Substitutions in a minibinder against FlgD

The binder covers a mostly helical surface of FlgD, the basal-body rod modification protein. Leucine, phenylalanine and alanine side chains form a nonpolar strip along it, bordered by polar and charged groups and a proline-containing loop. The binder has 63 residues and lays two helices, joined by a loop, against this strip.

Target sequence: MDTSTVAQTTAGTPSSAASTSSKATLTSDFDTFLKMLTTQAQNQDPFNPVDATEYASQLASFSAVEQQVLTNDLLTGLTSLASDGGFERLASWIGLESLVPGGAYFDGSTVAFDVEVPEDAQSAILVLRDSSGTLRNKVSLVPGSARYLWDGTDLSGATLPEGLYQAEVELYQDGVLTETLPAQSYMRIDEVRRSEEGFVLTLQGGWQIGASEIAALRHPAS

Starting binder sequence: SSSFAGLTPAERQRQFIADLDALQAENERIHENADRVSPFEFHRQLRRVMRKLARAMRRLAAQ

Every structure and binding effect described here is computed, not measured. Each design is made from the baseline, meaning the best design so far, and is compared with it. Substitutions always refer to the binder and carry forward only when a design becomes the baseline.

The first design is p.Leu23Arg, in the first helix, where the leucine just grazes target Leu34. The predicted call is a large reduction in binding. The variant cannot be placed on the target with confidence, so its contacts are unknown. A charge beside the nonpolar strip may be costly to bury, or the leucine may support the binder's own fold.

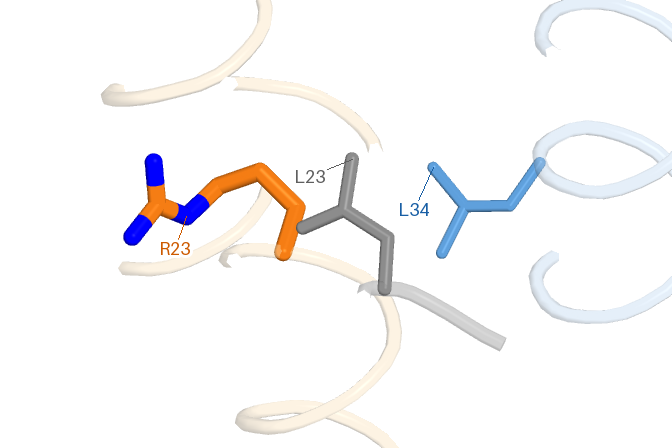
The p.Leu23Arg site near target Leu34, with the old side chain in gray, the new one in orange and the target in blue. Throughout, dashed lines are the polar contacts of just the one model drawn; some don't hold up in repeat predictions, and the text doesn't count them.

The substitution p.Phe40Val shrinks a residue near the start of the second helix that rests on target Ala215. In its presence, predicted binding is enhanced, and this design becomes the baseline. The valine has no consistent target contact in this model, so contacts do not explain the gain. A smaller side chain may let this end of the helix settle more easily.

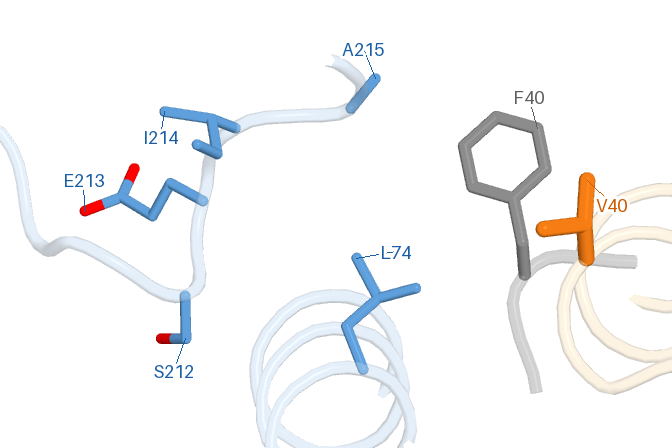
The p.Phe40Val site with target Leu74 and Ser212 through Ala215.

Near the end of the second helix, p.Ala61Tyr replaces an alanine that lightly touches target Ala52. It is expected to weaken the complex greatly. The tyrosine lies against target Ala52 and hydrogen-bonds to the backbone of target Val50. These added contacts do not account for the loss, and they show that a new hydrogen bond need not improve a design.

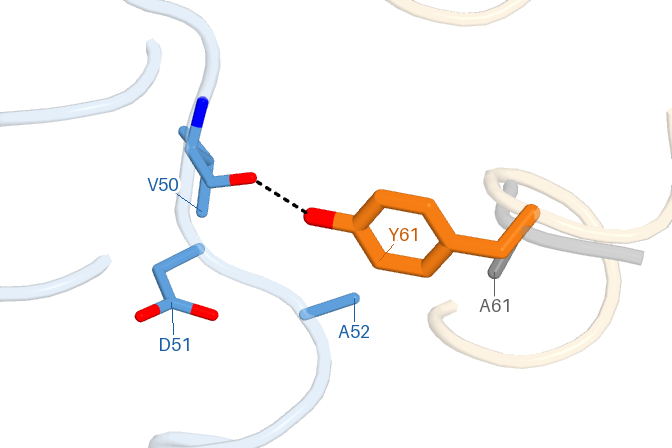
The p.Ala61Tyr site with target Val50, Asp51 and Ala52, the old binder overlaid on the new pose.

The substitution p.Arg51Asp reverses a second-helix charge that has no stable target partner in the baseline. After it, the binder is predicted to hold on about as tightly as before. The aspartate also finds no partner, which probably explains the tolerance. Elsewhere, binder Asn27 gains packing against target Thr27, and binder Asp35 loses its hydrogen bond to target Thr20.

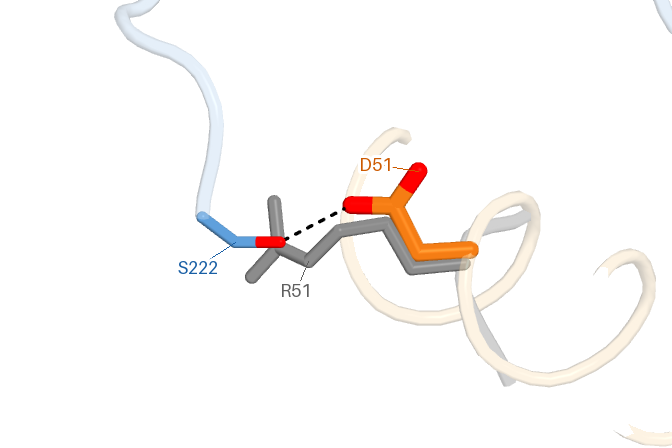
The p.Arg51Asp site with target Ser222, the old binder overlaid on the new pose.

Early in the second helix, p.Phe42Leu removes a ring that lies across target Lys23 and Thr27. The computed result is a regression from the baseline. Leucine reaches only the lysine. The backbone of binder Val37 gains a hydrogen bond to that lysine, while the binder's Asp35 bond is lost. A broad, flat ring seems to span the two target side chains better than a branched aliphatic group does.

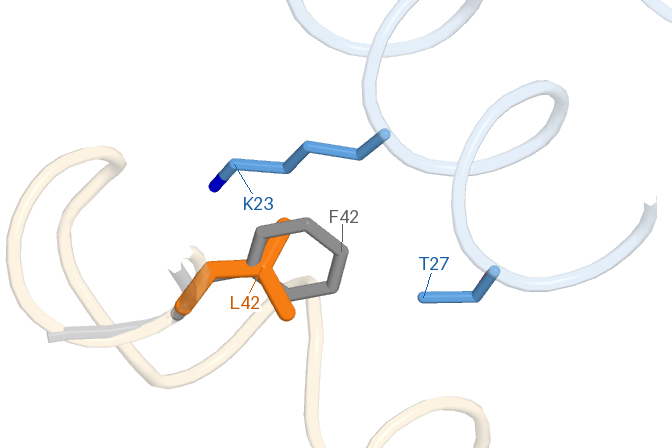
The p.Phe42Leu site with target Lys23 and Thr27, the old binder overlaid on the new pose.

Next is p.Gln13Phe + p.Ala61Leu. The first-helix glutamine hydrogen-bonds to the backbone of target Ala41 and Gln44 and leans on target Ala41 and Pro46, while the alanine skims target Ala52. The prediction is sharply reduced binding, and no reliable pose emerges. Phenylalanine cannot make the amide's hydrogen bonds, a plausible cause, but position 61 is sensitive on its own, so either change could be responsible.

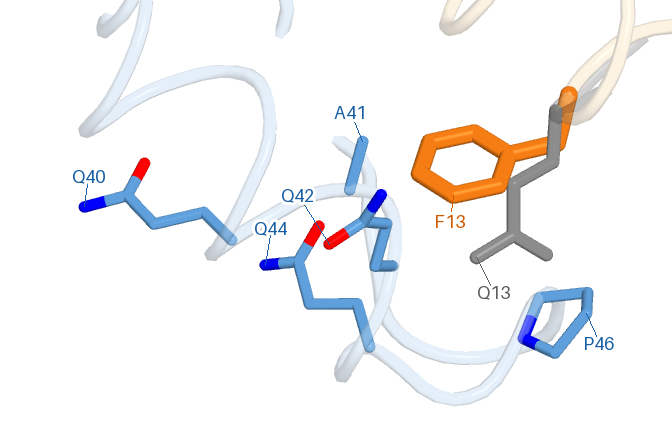
The p.Gln13Phe site with target Ala41, Gln44 and Pro46, the variant overlaid on the earlier pose.

The substitution p.Phe16Tyr adds a hydroxyl to a first-helix ring that sits against target Ala41. With it present, modelled binding appears unaffected. Tyrosine keeps that contact, suggesting that the shared ring does the work. The bond from binder Asp35 to target Thr20 again disappears without a penalty, so it seems to matter little.

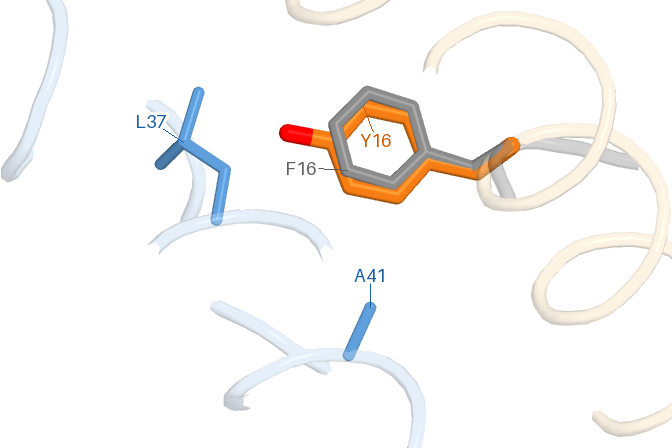
The p.Phe16Tyr site with target Leu37 and Ala41, the old binder overlaid on the new pose.

The design p.Leu20Phe + p.Ala54Tyr enlarges one residue on each helix. The leucine fits against target Leu37 and Thr38, and the alanine only brushes target Leu59. The pair is expected to weaken the complex severely. No trustworthy placement is found. The rings may crowd a closely fitted interface, though their separate effects are unknown.

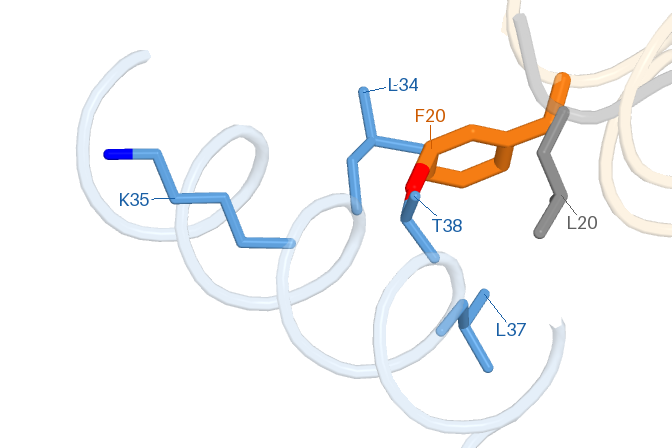
The p.Leu20Phe site with target Leu34, Lys35, Leu37 and Thr38.

Both substitutions in p.His43Val + p.Met50His lie on the second helix. Binder His43 hydrogen-bonds to target Glu66 and Asp73 and contacts target Val69 and Leu70. Binder Met50 nestles among target Phe30, Leu59, Phe62, Ser63 and Glu66. After the changes, the binder is predicted to hold on more loosely than the baseline. The valine keeps the packing and reaches target His219 but forms neither hydrogen bond. The new histidine bonds to target Glu66 but leaves target Leu59 and Ser63. Lost polar pairing and thinner nonpolar packing may both contribute.

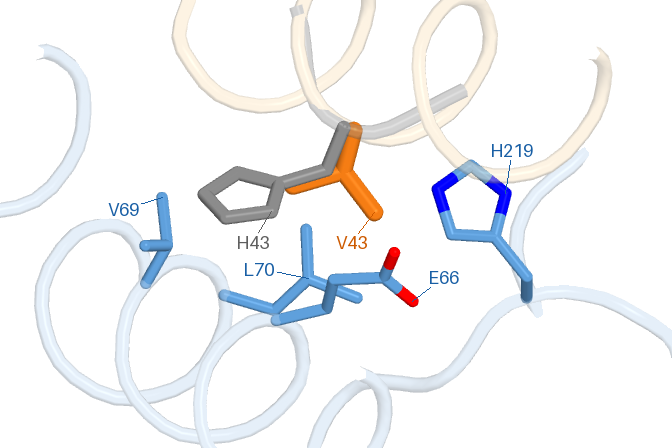
The p.His43Val site with target Glu66, Val69, Leu70 and His219, the old binder overlaid on the new pose.

The design p.Leu60Ser + p.Ala61Ser makes the end of the second helix more polar. The leucine has no lasting target contact, and the alanine grazes target Ala52. The computed result is a large regression. The serines' contacts are much the same, but the binder shifts, bringing its Val40 against target Glu213. Serine favors helices less than either original residue, so the cause may lie in the binder's own structure.

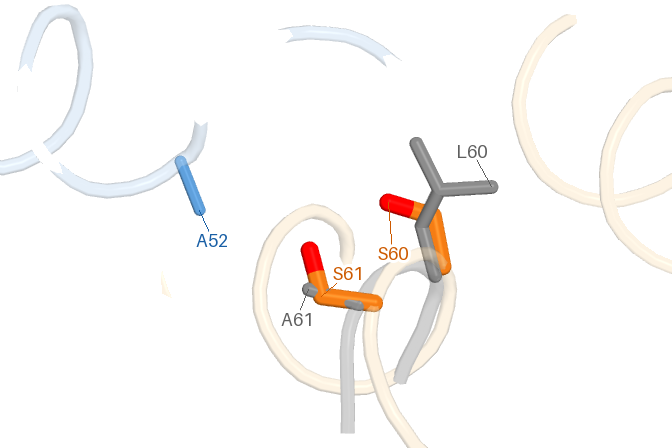
The p.Leu60Ser + p.Ala61Ser sites with target Ala52, the old binder overlaid on the new pose.

In p.Phe42His + p.Arg51Val, the ring over target Lys23 and Thr27 changes along with the unpartnered arginine. The predicted call is much weaker binding. The binder adopts a different pose, with its His42 off the target and its Val51 against target Val69. Since position 51 tolerates aspartate, the smaller, more polar ring is the likelier cause, although the valine could also favor the new pose.

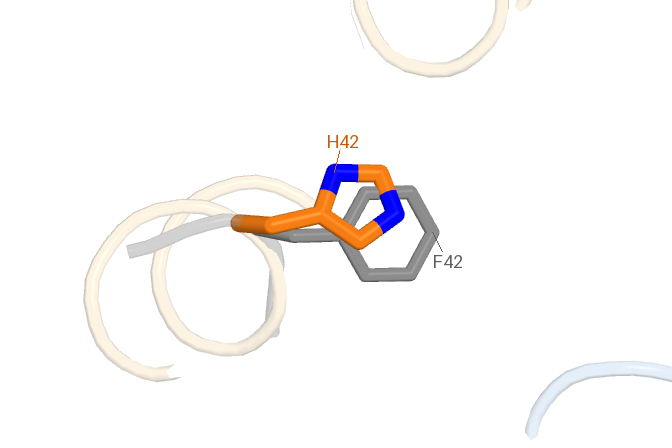
The p.Phe42His site, the old binder overlaid on the new pose, with no target residue close enough to draw.

The design p.Val49Lys + p.Met57Ile alters a second-helix valine that contacts target Phe30 and a methionine that contacts target Tyr55, Ala56 and Leu59. In its presence, predicted binding appears unchanged. Lysine only skims the phenylalanine, while isoleucine keeps the methionine's partners and adds target Ala52. The binder's loop also gains contact with target Lys23. Both changes may be neutral, or a loss and a gain may cancel.

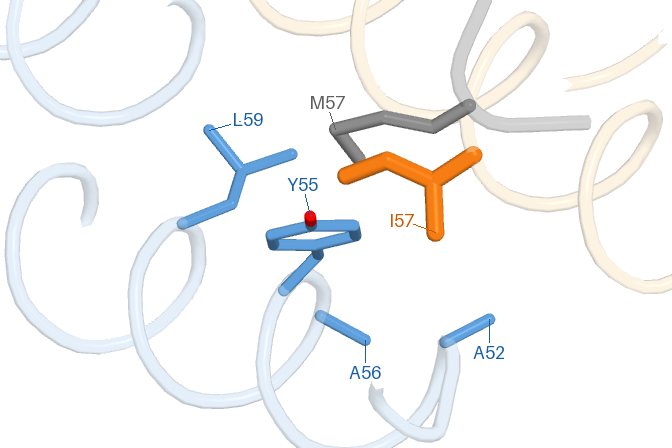
The p.Met57Ile site with target Ala52, Tyr55, Ala56 and Leu59.

The single substitution p.His43Ile replaces the histidine bonded to target Glu66 and Asp73. It is expected to weaken the complex. Isoleucine still lies against target Glu66, Val69 and Leu70 but cannot hydrogen-bond through its side chain, and binder Leu53 and Met57 lose touch with target Leu59. As with valine here, packing alone seems unable to replace a polar partner for the two carboxylates.

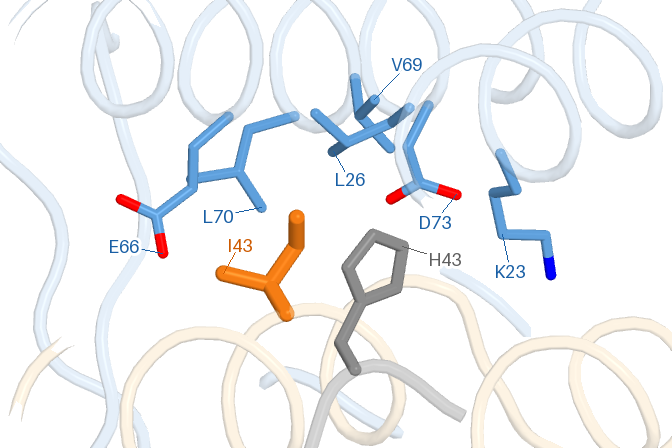
The p.His43Ile site with target Glu66, Val69, Leu70 and Asp73.

In p.Ala10Tyr + p.Phe42Asn, the old residues are a first-helix alanine at the edge of target Pro46 and the ring over target Lys23 and Thr27. The design is a predicted step down from the baseline. Tyrosine adds no real contact, asparagine scarcely reaches the lysine, and binder Leu46 loses target Leu26. This fits a need for a large ring at position 42, though the tyrosine's share is not isolated.

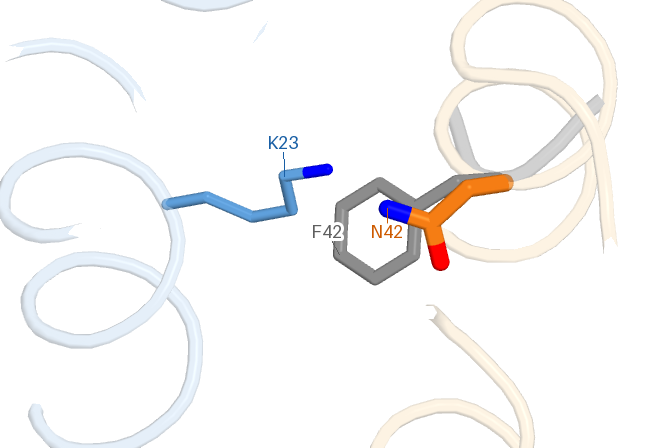
The p.Phe42Asn site with target Lys23, the old binder overlaid on the new pose.

The design p.Ala34Val + p.Met57Leu changes a loop alanine whose backbone hydrogen-bonds to target Lys23, and the methionine against target Tyr55, Ala56 and Leu59. After it, the binder is predicted to hold on more tightly, and both substitutions join p.Phe40Val in the baseline. Binder Val34 trades the hydrogen bond for packing against target Thr20 and Lys23, and binder His31 gains a bond to the backbone of target Ala24. The leucine keeps target Tyr55 and Ala56 but not Leu59. A better-seated loop is a plausible reason, but neither substitution can be credited alone.

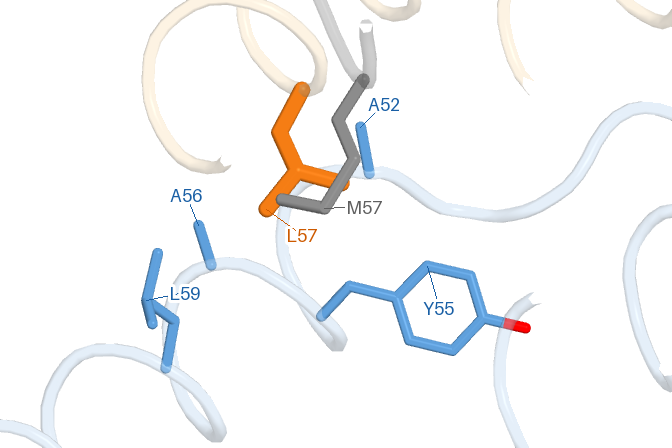
The p.Met57Leu site with target Ala52, Tyr55, Ala56 and Leu59.

Next, p.Phe16Leu + p.Phe42Leu removes the ring on target Ala41 and the ring on target Lys23 and Thr27. The prediction is a large loss of binding, with no dependable pose. The drop exceeds that of p.Phe42Leu alone, hinting that the ring at position 16 also matters, although the baselines differ.

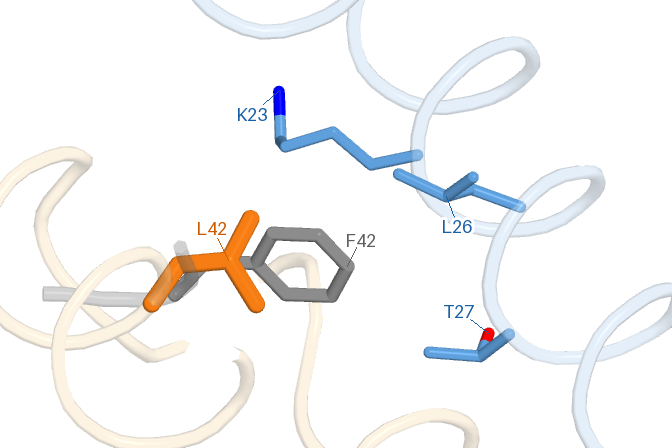
The p.Phe42Leu site with target Lys23, Leu26 and Thr27, the variant overlaid on the earlier pose.

The design p.Ser2Arg + p.Asp21Glu changes a serine near the N-terminus with no regular target contact and a first-helix aspartate that brushes target Thr38. With both present, computed binding appears unaffected. The arginine stays free and the glutamate just reaches target Gln42, while target Leu37 gains binder Phe16 as a neighbor and loses binder Leu53. Both substituted sites are probably too peripheral to matter much.

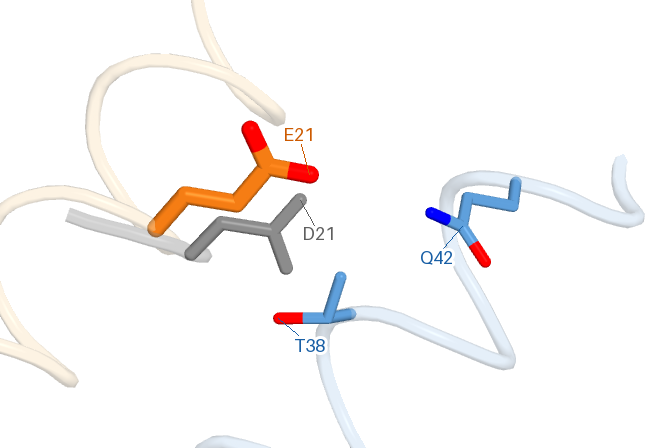
The p.Asp21Glu site with target Thr38 and Gln42.

In p.Phe42Trp + p.Arg47Gly, the ring over target Lys23 and Thr27 grows, and the second helix loses an arginine that forms a salt bridge with target Glu66 and touches target His219. The pair is expected to leave the complex about as strong as before. Tryptophan keeps both of the ring's partners, and glycine has none. Binder Pro39 meets target Asp73, while binder His31 loses its bond to target Ala24. The salt bridge may be dispensable, or the larger ring may offset its loss.

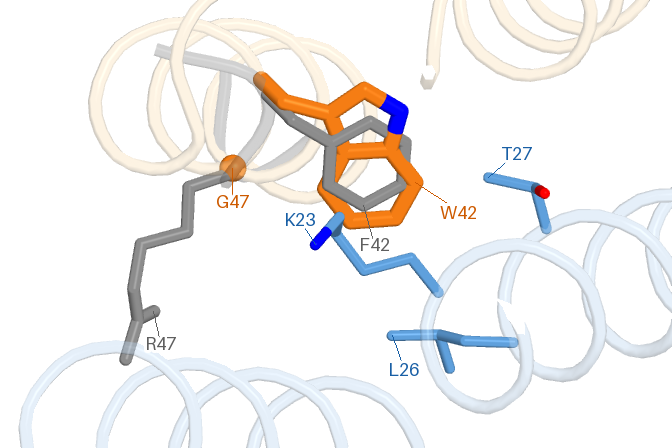
The p.Phe42Trp + p.Arg47Gly sites with target Lys23, Leu26 and Thr27, the old binder overlaid on the new pose.

The best design overall is p.Ala34Val + p.Phe40Val + p.Met57Leu. It is predicted to bind better than the starting binder, and its interface is modelled with confidence. In this model, binder Val40 rests against target Leu74, Ser92 and Leu96.

Final binder sequence: SSSFAGLTPAERQRQFIADLDALQAENERIHENVDRVSPVEFHRQLRRVMRKLARALRRLAAQ

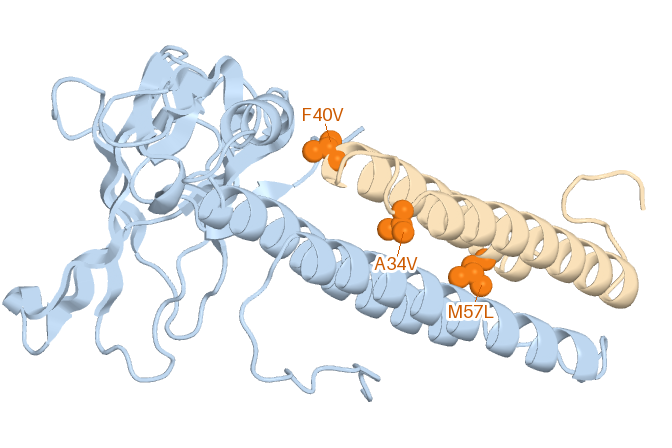
The whole final complex, with the target in pale blue, the binder in pale orange and the side chains of p.Ala34Val + p.Phe40Val + p.Met57Leu as orange spheres.

Against FlgD, the predictions favor a close-fitting nonpolar center with polar anchors on either side. Binder Leu20, Leu46, Met50 and Leu53 cover the strip around target Phe30, Leu37 and Leu59, and an aliphatic residue at position 57 extends the cover to target Tyr55 and Ala56. On one side, binder His43 supplies hydrogen bonds to target Glu66 and Asp73. On the other, binder Gln13 bonds to the target backbone, though its importance is not tested alone.

Binder position 42 does best with a large aromatic ring spanning target Lys23 and Thr27, either phenylalanine or, in one paired design, tryptophan. Position 16 accepts phenylalanine or tyrosine. Valine is favored over phenylalanine at position 40, and valine at 34 is favored together with leucine at 57. Positions 2, 21 and 51 appear to leave room for charged residues.

The predictions argue against arginine at binder position 23, smaller side chains at 42, aliphatic ones at 43, and added rings at 20 and 54 together. They also favor keeping binder Leu60 and Ala61, which hardly touch the target, since every design that alters this end of the helix fares far worse.